Side-chain replacements in an antibody Fv against an antibiotic biosynthesis monooxygenase

The target is an antibiotic biosynthesis monooxygenase from Actinomycetes: MISVLVGSSVAAENLEEVITVYEVLVAATLKEPGCVSYELLQLRDDRCELMLAERWLSQEHLDAHTRTDHFIEAMHKLETLEIAAPALIFNSAV

The starting Fv, with VH and VL each numbered sequentially: VH: EVQLVESGGGLVQPGGSLRLSCAASGFTISYKFMNWVRQAPGKGLEWVGEIVNLDGVETTHYAESVKGRFTISRDDSKNSLYLQMNSLKTEDTAVYYCARMSIFVNPGLSDEENAAPWGQGTTVTVSS VL: DIVMTQTPLSLSVTPGQPASISCKSSQSFPAWFADRFLNWVLQKPGQSPQRLIYETSKRDSGVPDRFSGSGSGTDFTLKISRVEAEDVGVYYCMQERKITTFGQGTKLEIK

The two are predicted to dock like this:
């Protein structure tokens, strides 16, 4: 069981388009083998600060996810729309 | 110890067929990305294809140079990987390696669980 | 579809001197996992390939600390701070985004 957090920032004029891209990504990703949860969060005090929270059964399931067409297509669309930090990947501590 | 051992190489004429085997030990190939890579004499490494099975869904990908002629399969009960090569050409002459690749390392797991082993290779010669 | 281009293709180095190998990808990798798709593999004379560096910069188990990897975007580098005789062989960068592709290889020899 691993957890992944991806933080990103968007310009206000891009926010609606970014949310639409994430809606497609989330819907497709939730159907994948080993996706336990996959949710885009917005900071309560700044709607342009986003956090994608993911849980996967194994590293191999996450690896397979990064190879899917829906992930690659989403990355392509988001490249010009958001500034993303590198993903943080966690093992459970408790 | 984690190990991969290829077999089944040999001399074959153009247009012929050959089946390669790869036996894994020290780990199970279940849920792993397993790969075939080849190296023509005096040349660099060329990826041939991959297979993975996650939750009963089998996925394969092939290099364009072999698509339609080569088929990767696996038998989890024998912990083995196979490469069926049909319609062989002289340019298919190479040492063929099986390898575990396409992994993100998890430092919380053992070296054995994170290993990316390569076999010693088996030689295929396609010549008239 | 990602082409990996290595320079130089051949390198002759006096023992104890540094070496540097460049690898360029034809496309950038997904920003979220950009450093995780790029690996370096070494094939010593008469041996099978073996993983040397994973995730751009992390040394595999048993790899001496004189080896270091770095890079971002489309530009990646493998450095050897002081070349030793045992370092001879062919070095490949490789990417694993959707399919796997290798660079052409860089042959390292001792002068």
């Amino acid at each position: 069981m691993i957890s992944v957090l991806v933080g990103s920032s968007v310009a206000a004029e891009n926010l609606e388009e970014v949310i639409t891209v994430y809606e497609v990504l989330v819907a497709a990703t939730l159907k994948e083998p080993g996706c336990v949860s996959y949710e885009l969060l917005q900071l309560r005090d700044d709607r342009c600060e986003l956090m994608l929270a993911e849980r996967w059964l194994s590293q191999e399931h996450l690896d397979a996810h990064t190879r899917t067409d829906h992930f690659i297509e989403a990355m392509h669309k988001l490249e010009t729309l958001e500034i993303a930090a590198p993903a943080l990947i966690f093992n459970s501590a408790v | 110890e984690v190990q991969l051992v290829e077999s089944g190489g040999g001399l074959v004429q153009p247009g012929g067929s050959l089946r390669l085997s790869c036996a894994a030990s020290g780990f199970t190939i279940s849920y792993k990305f397993m790969n075939w890579v080849r190296q023509a004499p005096g040349k660099g490494l060329e990826w041939v294809g991959e297979i993975v099975n996650l939750d009963g869904v089998e996925t394969t990908h092939y290099a364009e140079s072999v698509k339609g002629r080569f088929t990767i399969s696996r038998d989890d009960s024998k912990n083995s990987l196979y490469l069926q090569m049909n319609s062989l050409k002289t340019e298919d002459t190479a040492v063929y390696y099986c390898a575990r690749m396409s992994i993100f390392v998890n430092p919380g797991l053992s070296d054995e669980e994170n290993a990316a082993p390569w076999g010693q290779g088996t030689t295929v010669t396609v010549s008239s | 579809d990602i082409v990996m281009t290595q320079t130089p293709l051949s390198l002759s180095v006096t023992p104890g001197q540094p070496a540097s190998i460049s690898c360029k990808s034809s496309q950038s990798f997904p920003a979220w996992f950009a450093d995780r798709f790029l690996n370096w593999v070494l094939q010593k004379p008469g041996q099978s390939p073996q993983r040397l560096i994973y995730e751009t910069s992390k040394r595999d188990s048993g790899v001496p600390d004189r080896f270091s990897g770095s890079g971002s975007g489309t530009d990646f580098t493998l450095k050897i701070s002081r070349v030793e005789a045992e370092d001879v062989g062919v070095y490949y960068c490789m990417q694993e985004r959707k399919i796997t592709t290798f660079g052409q290889g860089t042959k390292l020899e001792i002068k």

All structures and binding effects described here are computed, and none has been checked by experiment.

Round 1. Problem: VL F33, in CDR-L1, nestles among target V4, L62, T66, F71, A87 and I89. What does VL F33S do? Solution: The variant is predicted to bind much more weakly, and the starting design remains the current lead. No reliable binding arrangement emerges, but a small polar serine probably cannot fill this largely hydrophobic pocket.

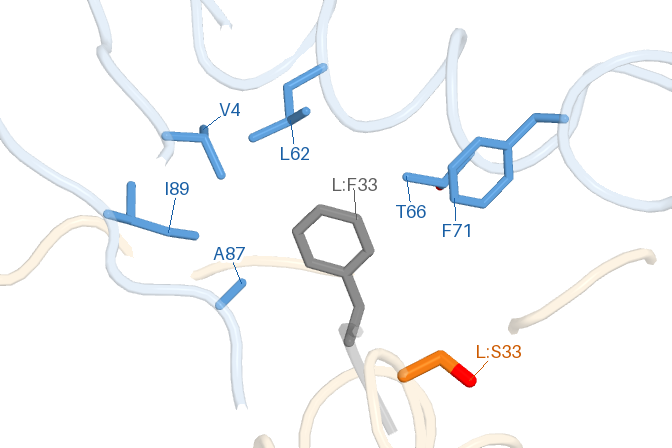
VL F33S among target V4, L62, T66, F71, A87 and I89, with the old side chain gray, the new one orange and target residues blue. Dashes in these pictures mark polar contacts in a single prediction; the text follows the consensus of the predictions, so the two can differ.

Round 2. Problem: VH F104, in CDR-H3, lies against Q59 and D63 on a target helix. How does VH F104R fare? Solution: It ranks far worse and is dropped. The complex is too uncertain for new contacts to be assigned. A long, charged arginine may fit poorly where a flat ring sits, even with the acidic target D63 nearby.

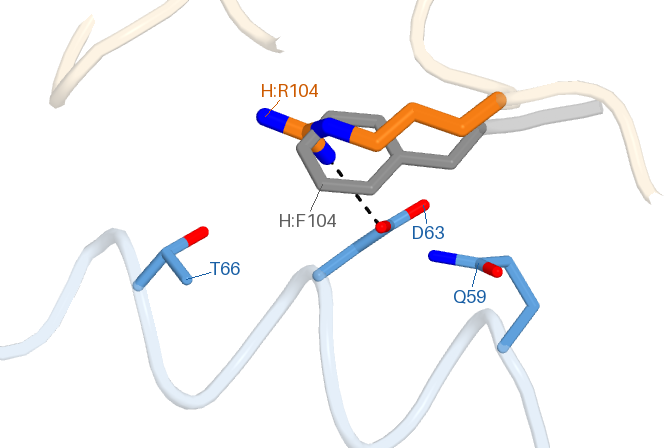
VH F104R with target Q59, D63 and T66.

Round 3. Problem: VL F37, in CDR-L1, rests on target T66. What follows from VL F37S? Solution: Predicted binding is reduced, so phenylalanine stays. Serine makes no lasting contact, VL P30 loses target F71, and VL W32 loses target Y22 and L25. New contacts from VH Y31, V57 and I103 do not compensate. The ring may help position the rest of CDR-L1.

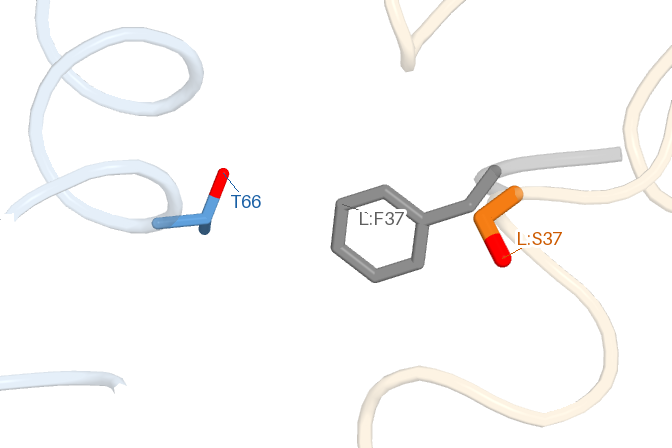
VL F37S beside target T66.

Round 4. Problem: VH D55, in CDR-H2, touches target P33 and hydrogen-bonds to target H61. What is the effect of VH D55Y? Solution: Predicted affinity is far lower, and the replacement is set aside. The Fv sits differently, with tyrosine against target S37 and E39 and hydrogen-bonded to the backbone of target Y38. The ring is probably too large for the original site.

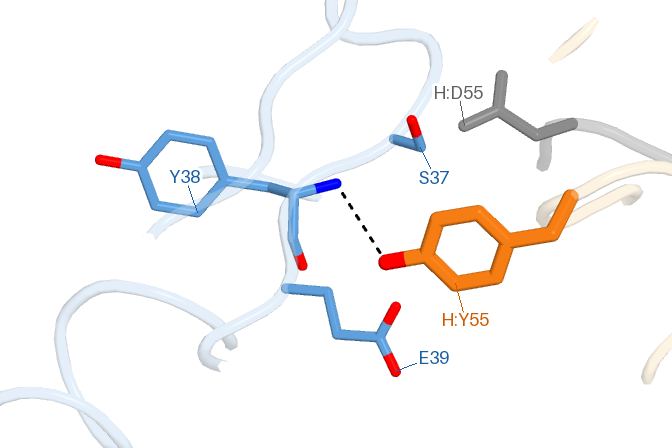
VH D55Y with target S37, Y38 and E39, the old binder superimposed on the variant's pose.

Round 5. Problem: VH Y31, in CDR-H1, only grazes target E60. How does VH Y31G compare? Solution: It is predicted to bind more tightly and becomes the current lead. Glycine is just as marginal a neighbor of target E60, so the contacts at this position do not explain the gain.

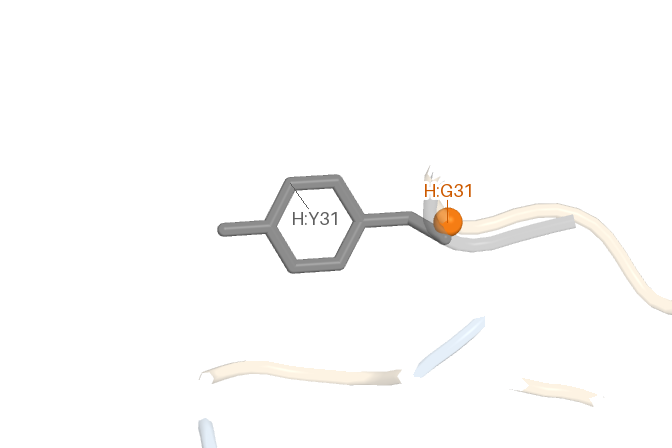
VH Y31G, with no target residue close enough to be drawn.

Round 6. Problem: VH F33, in CDR-H1, covers target D63, A64 and R67. What happens with VH F33E? Solution: Predicted binding is sharply reduced, and the current lead stands. Glutamate forms a salt bridge with target R67, but the ring's packing is gone, and VL F33 loses target L62. The charge pair probably cannot repay the lost surface, and target D63 may repel the added acid.

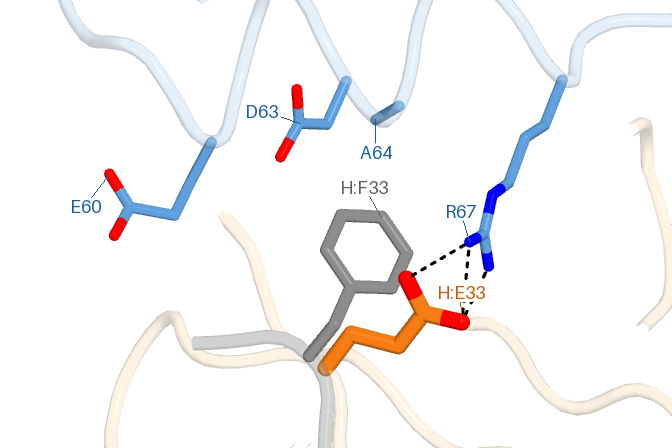
VH F33E with target E60, D63, A64 and R67.

Round 7. Problem: In the current lead, VH F104 contacts target Q59, L62, D63, T66 and I89, and its backbone hydrogen-bonds to Q59. What does VH F104H do? Solution: Predicted binding is essentially unchanged, and phenylalanine is kept. Histidine touches only target Q59. VH I103 loses its contacts with target D63 and T66, while VH E50 gains packing against target R67. Given the arginine result, a compact, mostly neutral ring may be what this position needs.

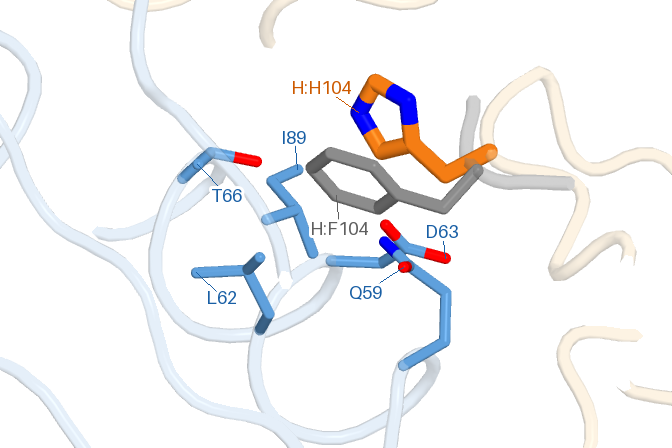
VH F104H with target Q59, L62, D63, T66 and I89.

Round 8. Problem: VL R36, in CDR-L1, leans on I89 in a target strand. How does VL R36G fare? Solution: It ranks about the same and is not carried forward. Glycine has no persistent contact with the target, and VL K98 loses a backbone hydrogen bond to target R67. The arginine seems to bring little net benefit beside this hydrophobic residue.

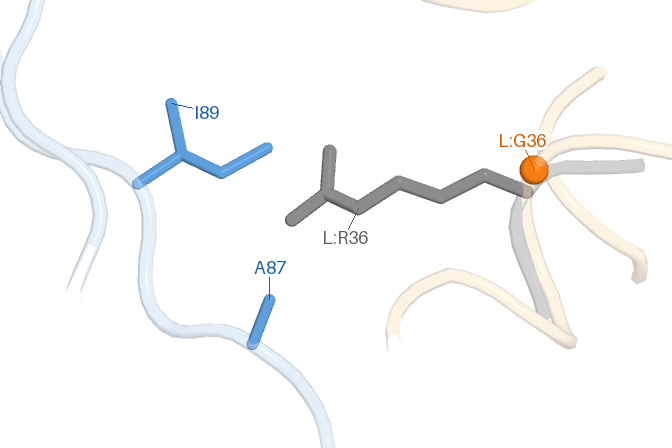
VL R36G with target A87 and I89.

Round 9. Problem: VH G31 lies at the fringe of the interface, just reaching target E60. What comes of VH G31F? Solution: Predicted affinity is about the same, and glycine stays. The ring hardly engages target E60, and the backbone hydrogen bond from VL K98 to target R67 is lost. Since phenylalanine is tolerated, removal of bulk alone is unlikely to explain round 5.

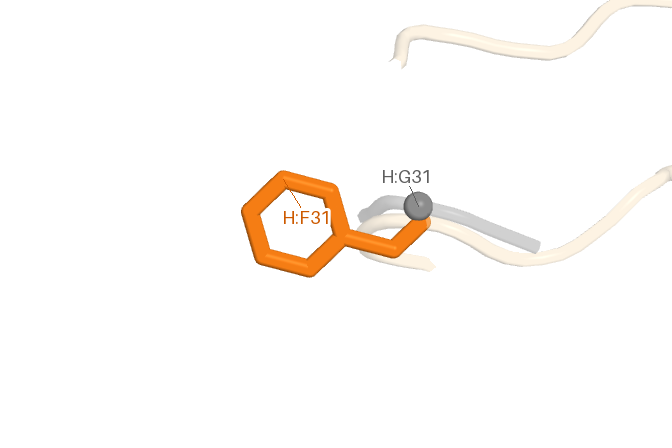
VH G31F, with no target residue near enough to show.

Round 10. Problem: VL R36 still rests against target I89. What is the effect of VL R36H? Solution: Predicted binding is improved, and the replacement joins VH Y31G in the current lead. Histidine only brushes target I89, so the contacts offer no clear explanation. Losing the positive charge is unlikely to be the whole reason, because glycine also removes it and gains nothing.

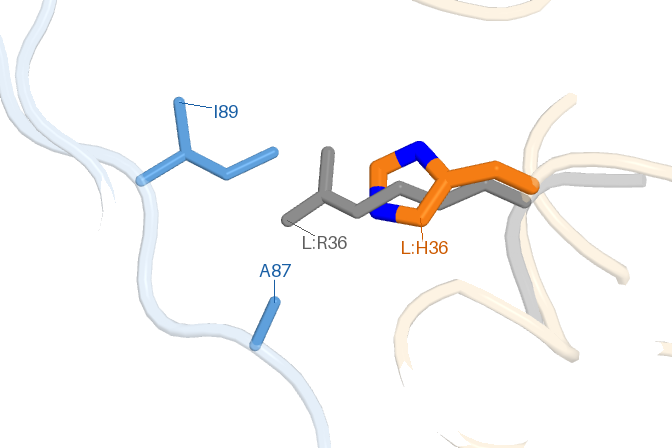
VL R36H with target A87 and I89.

Round 11. Problem: VL F33 occupies the pocket lined by target V4, L62, T66, F71, A87 and I89. How does VL F33P compare? Solution: It ranks far worse and is discarded. Proline reaches only target T66 and F71. Among other shifts, VL P30 loses target F71 and VL W32 loses target Y22. Together with the serine result, this suggests that the pocket needs a large hydrophobic side chain, and proline may also strain the loop.

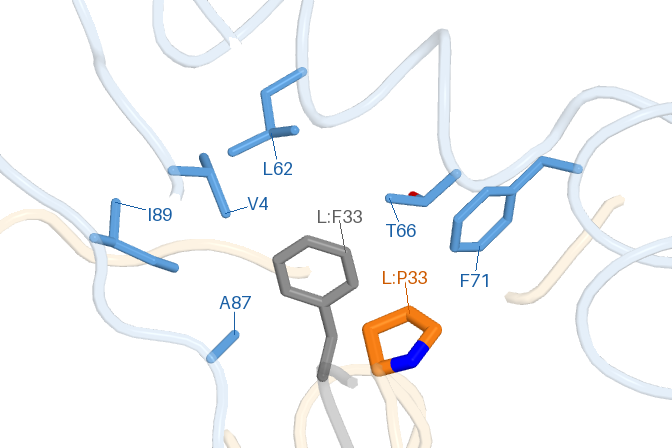
VL F33P among target V4, L62, T66, F71, A87 and I89.

Round 12. Problem: VL W32, in CDR-L1, contacts target V6, Y22, L25, L52, F71 and M75, hydrogen-bonds to target E82, and pairs backbone to backbone with target A87. What does VL W32R do? Solution: Predicted affinity is higher, and this variant becomes the current lead. Arginine keeps the backbone bond and the packing against target V6, F71 and M75, while making a hydrogen bond to target Y22 and a salt bridge with target E82. Nearby, VL A31 gains target A84, VL P30 loses target F71, and VL F33 loses target I89. Arginine probably suits this mixed site because its stem lies along nonpolar surface while its charged tip finds polar partners.

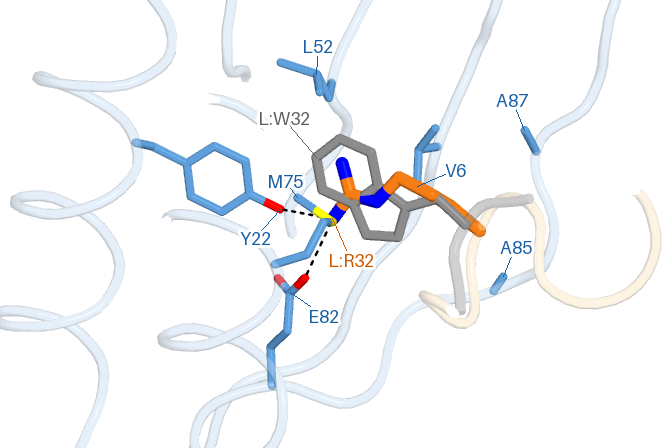
VL W32R with target V6, Y22, L52, M75, E82, A85 and A87.

Round 13. Problem: VL E96, in CDR-L3, has only a glancing contact with target R67. What follows from VL E96D? Solution: Predicted binding is about unchanged, so glutamate remains. Aspartate is equally peripheral. Elsewhere, VH I103 gains target R67, VH F104 gains target T66, and VL F33 loses target L62. With the charge preserved, side-chain length seems to matter little here.

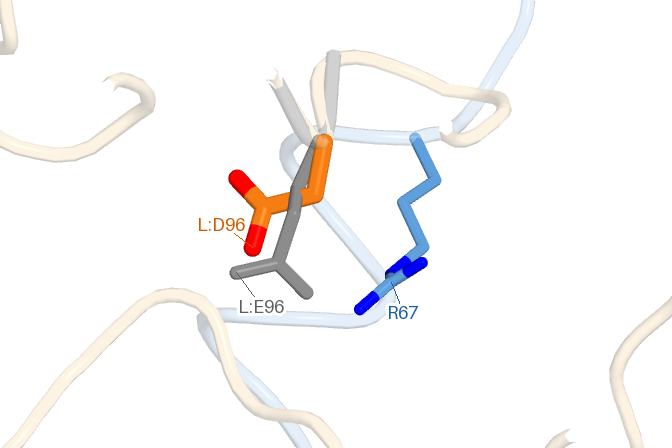
VL E96D beside target R67.

Round 14. Problem: VH D55 sits against target P33 and hydrogen-bonds to target H61. How does VH D55S fare? Solution: It ranks roughly level with the current lead and is not adopted. Serine gives up target P33 but keeps the bond to H61. Set beside the tyrosine result, this suggests that small size and hydrogen bonding matter more than negative charge.

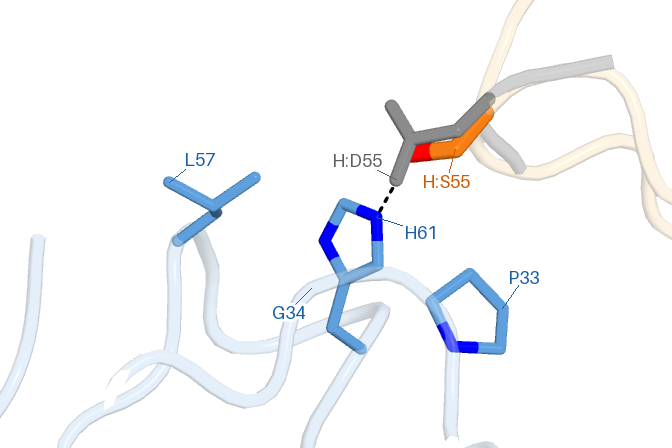
VH D55S with target P33, G34, L57 and H61.

Round 15. Problem: VH N106, in CDR-H3, hydrogen-bonds to N91 on a target strand. What happens with VH N106E? Solution: Predicted affinity is similar, and asparagine is retained. Glutamate also bonds to target N91, while VH F104 gains target T66 and VL F33 loses target L62. Either polar side chain appears able to partner the target's amide.

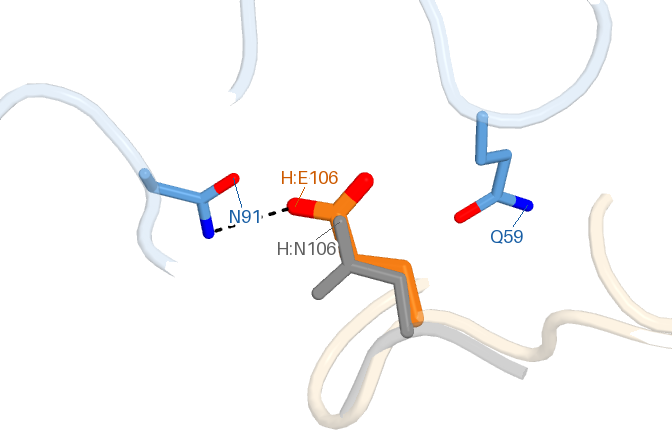
VH N106E with target Q59 and N91.

Round 16. Problem: VH G31 scarcely meets target E60. What is the effect of VH G31N? Solution: The variant ranks about the same, so glycine stays. Asparagine makes no firmer contact, though VH F104 picks up target T66. The similar results for glycine, phenylalanine and asparagine suggest a permissive position and leave tyrosine's poorer showing unexplained.

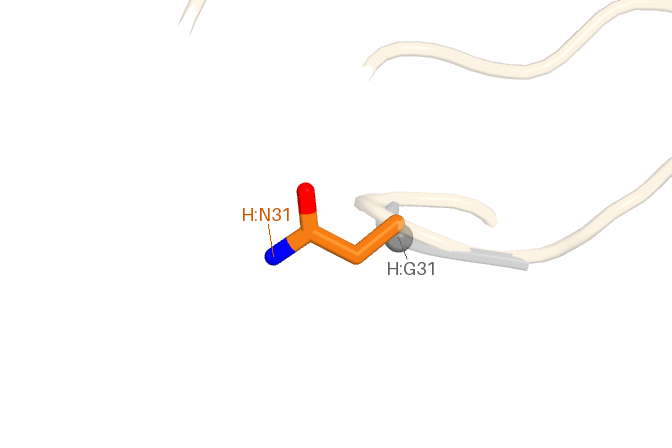
VH G31N, with no target residue within drawing range.

Round 17. Problem: VH F33 lies across target D63, A64 and R67. What does VH F33H do? Solution: Predicted binding is effectively unchanged, and the current lead stands. Histidine keeps those contacts and adds packing and a hydrogen bond to target E60. Among neighboring changes, VH S102 gains a hydrogen bond to target D63 as VH I103 loses its packing there. Unlike glutamate, histidine preserves a flat ring over the helix, which is probably why it is tolerated.

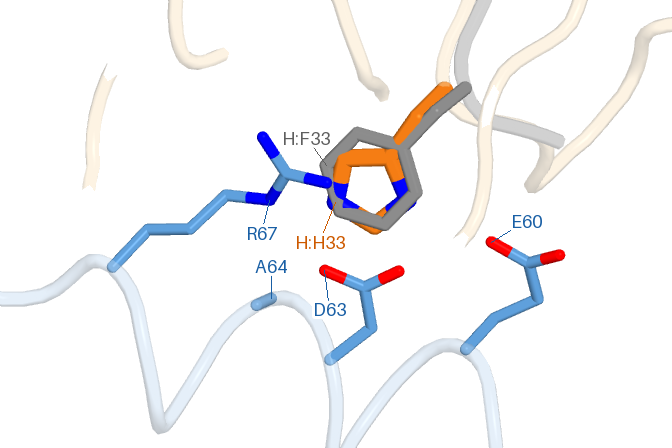
VH F33H with target E60, D63, A64 and R67.

The best design overall is the lead from round 12, which carries VH Y31G + VL R36H + VL W32R. It ranks far better than the start, and its interface is modeled with confidence.

Its sequence is: VH: EVQLVESGGGLVQPGGSLRLSCAASGFTISGKFMNWVRQAPGKGLEWVGEIVNLDGVETTHYAESVKGRFTISRDDSKNSLYLQMNSLKTEDTAVYYCARMSIFVNPGLSDEENAAPWGQGTTVTVSS VL: DIVMTQTPLSLSVTPGQPASISCKSSQSFPARFADHFLNWVLQKPGQSPQRLIYETSKRDSGVPDRFSGSGSGTDFTLKISRVEAEDVGVYYCMQERKITTFGQGTKLEIK

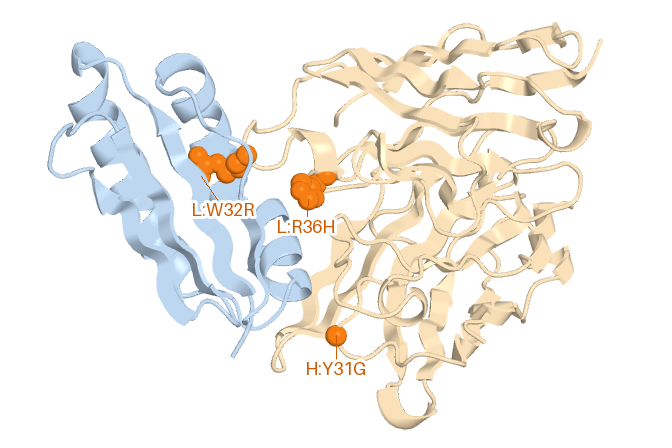
The whole final complex, with the target pale blue, the binder pale orange and the side chains that differ from the start as orange spheres.

The predictions favor a binder that anchors CDR-L1 on the hydrophobic surface between the target's helices and strands. VL 33 calls for a large hydrophobic side chain such as phenylalanine, facing target L62, T66, F71 and A87, and VL 37 prefers phenylalanine to serine against target T66. At VL 32, arginine is favored over tryptophan, probably because it combines packing with bonds to target Y22 and E82.

On the VH side, the predictions favor rings, either phenylalanine or histidine, at VH 33 and VH 104 along the target helix from Q59 to R67. VH 55 suits a small hydrogen-bonding residue facing target H61, and VH 106 accepts asparagine or glutamate opposite target N91. Salt bridges join VH E50 to target R67, VH R100 to target E60 and VL K98 to target D69, although no replacement tests their worth. At the margins, histidine is preferred at VL 36, and glycine, phenylalanine or asparagine serves at VH 31.

The choices to avoid, as judged by predicted binding, are serine or proline at VL 33, serine at VL 37, tyrosine at VH 31 or VH 55, glutamate at VH 33 and arginine at VH 104. A nearby opposite charge does not by itself justify giving up a ring: the one such exchange that improves predicted affinity also keeps much of the ring's packing.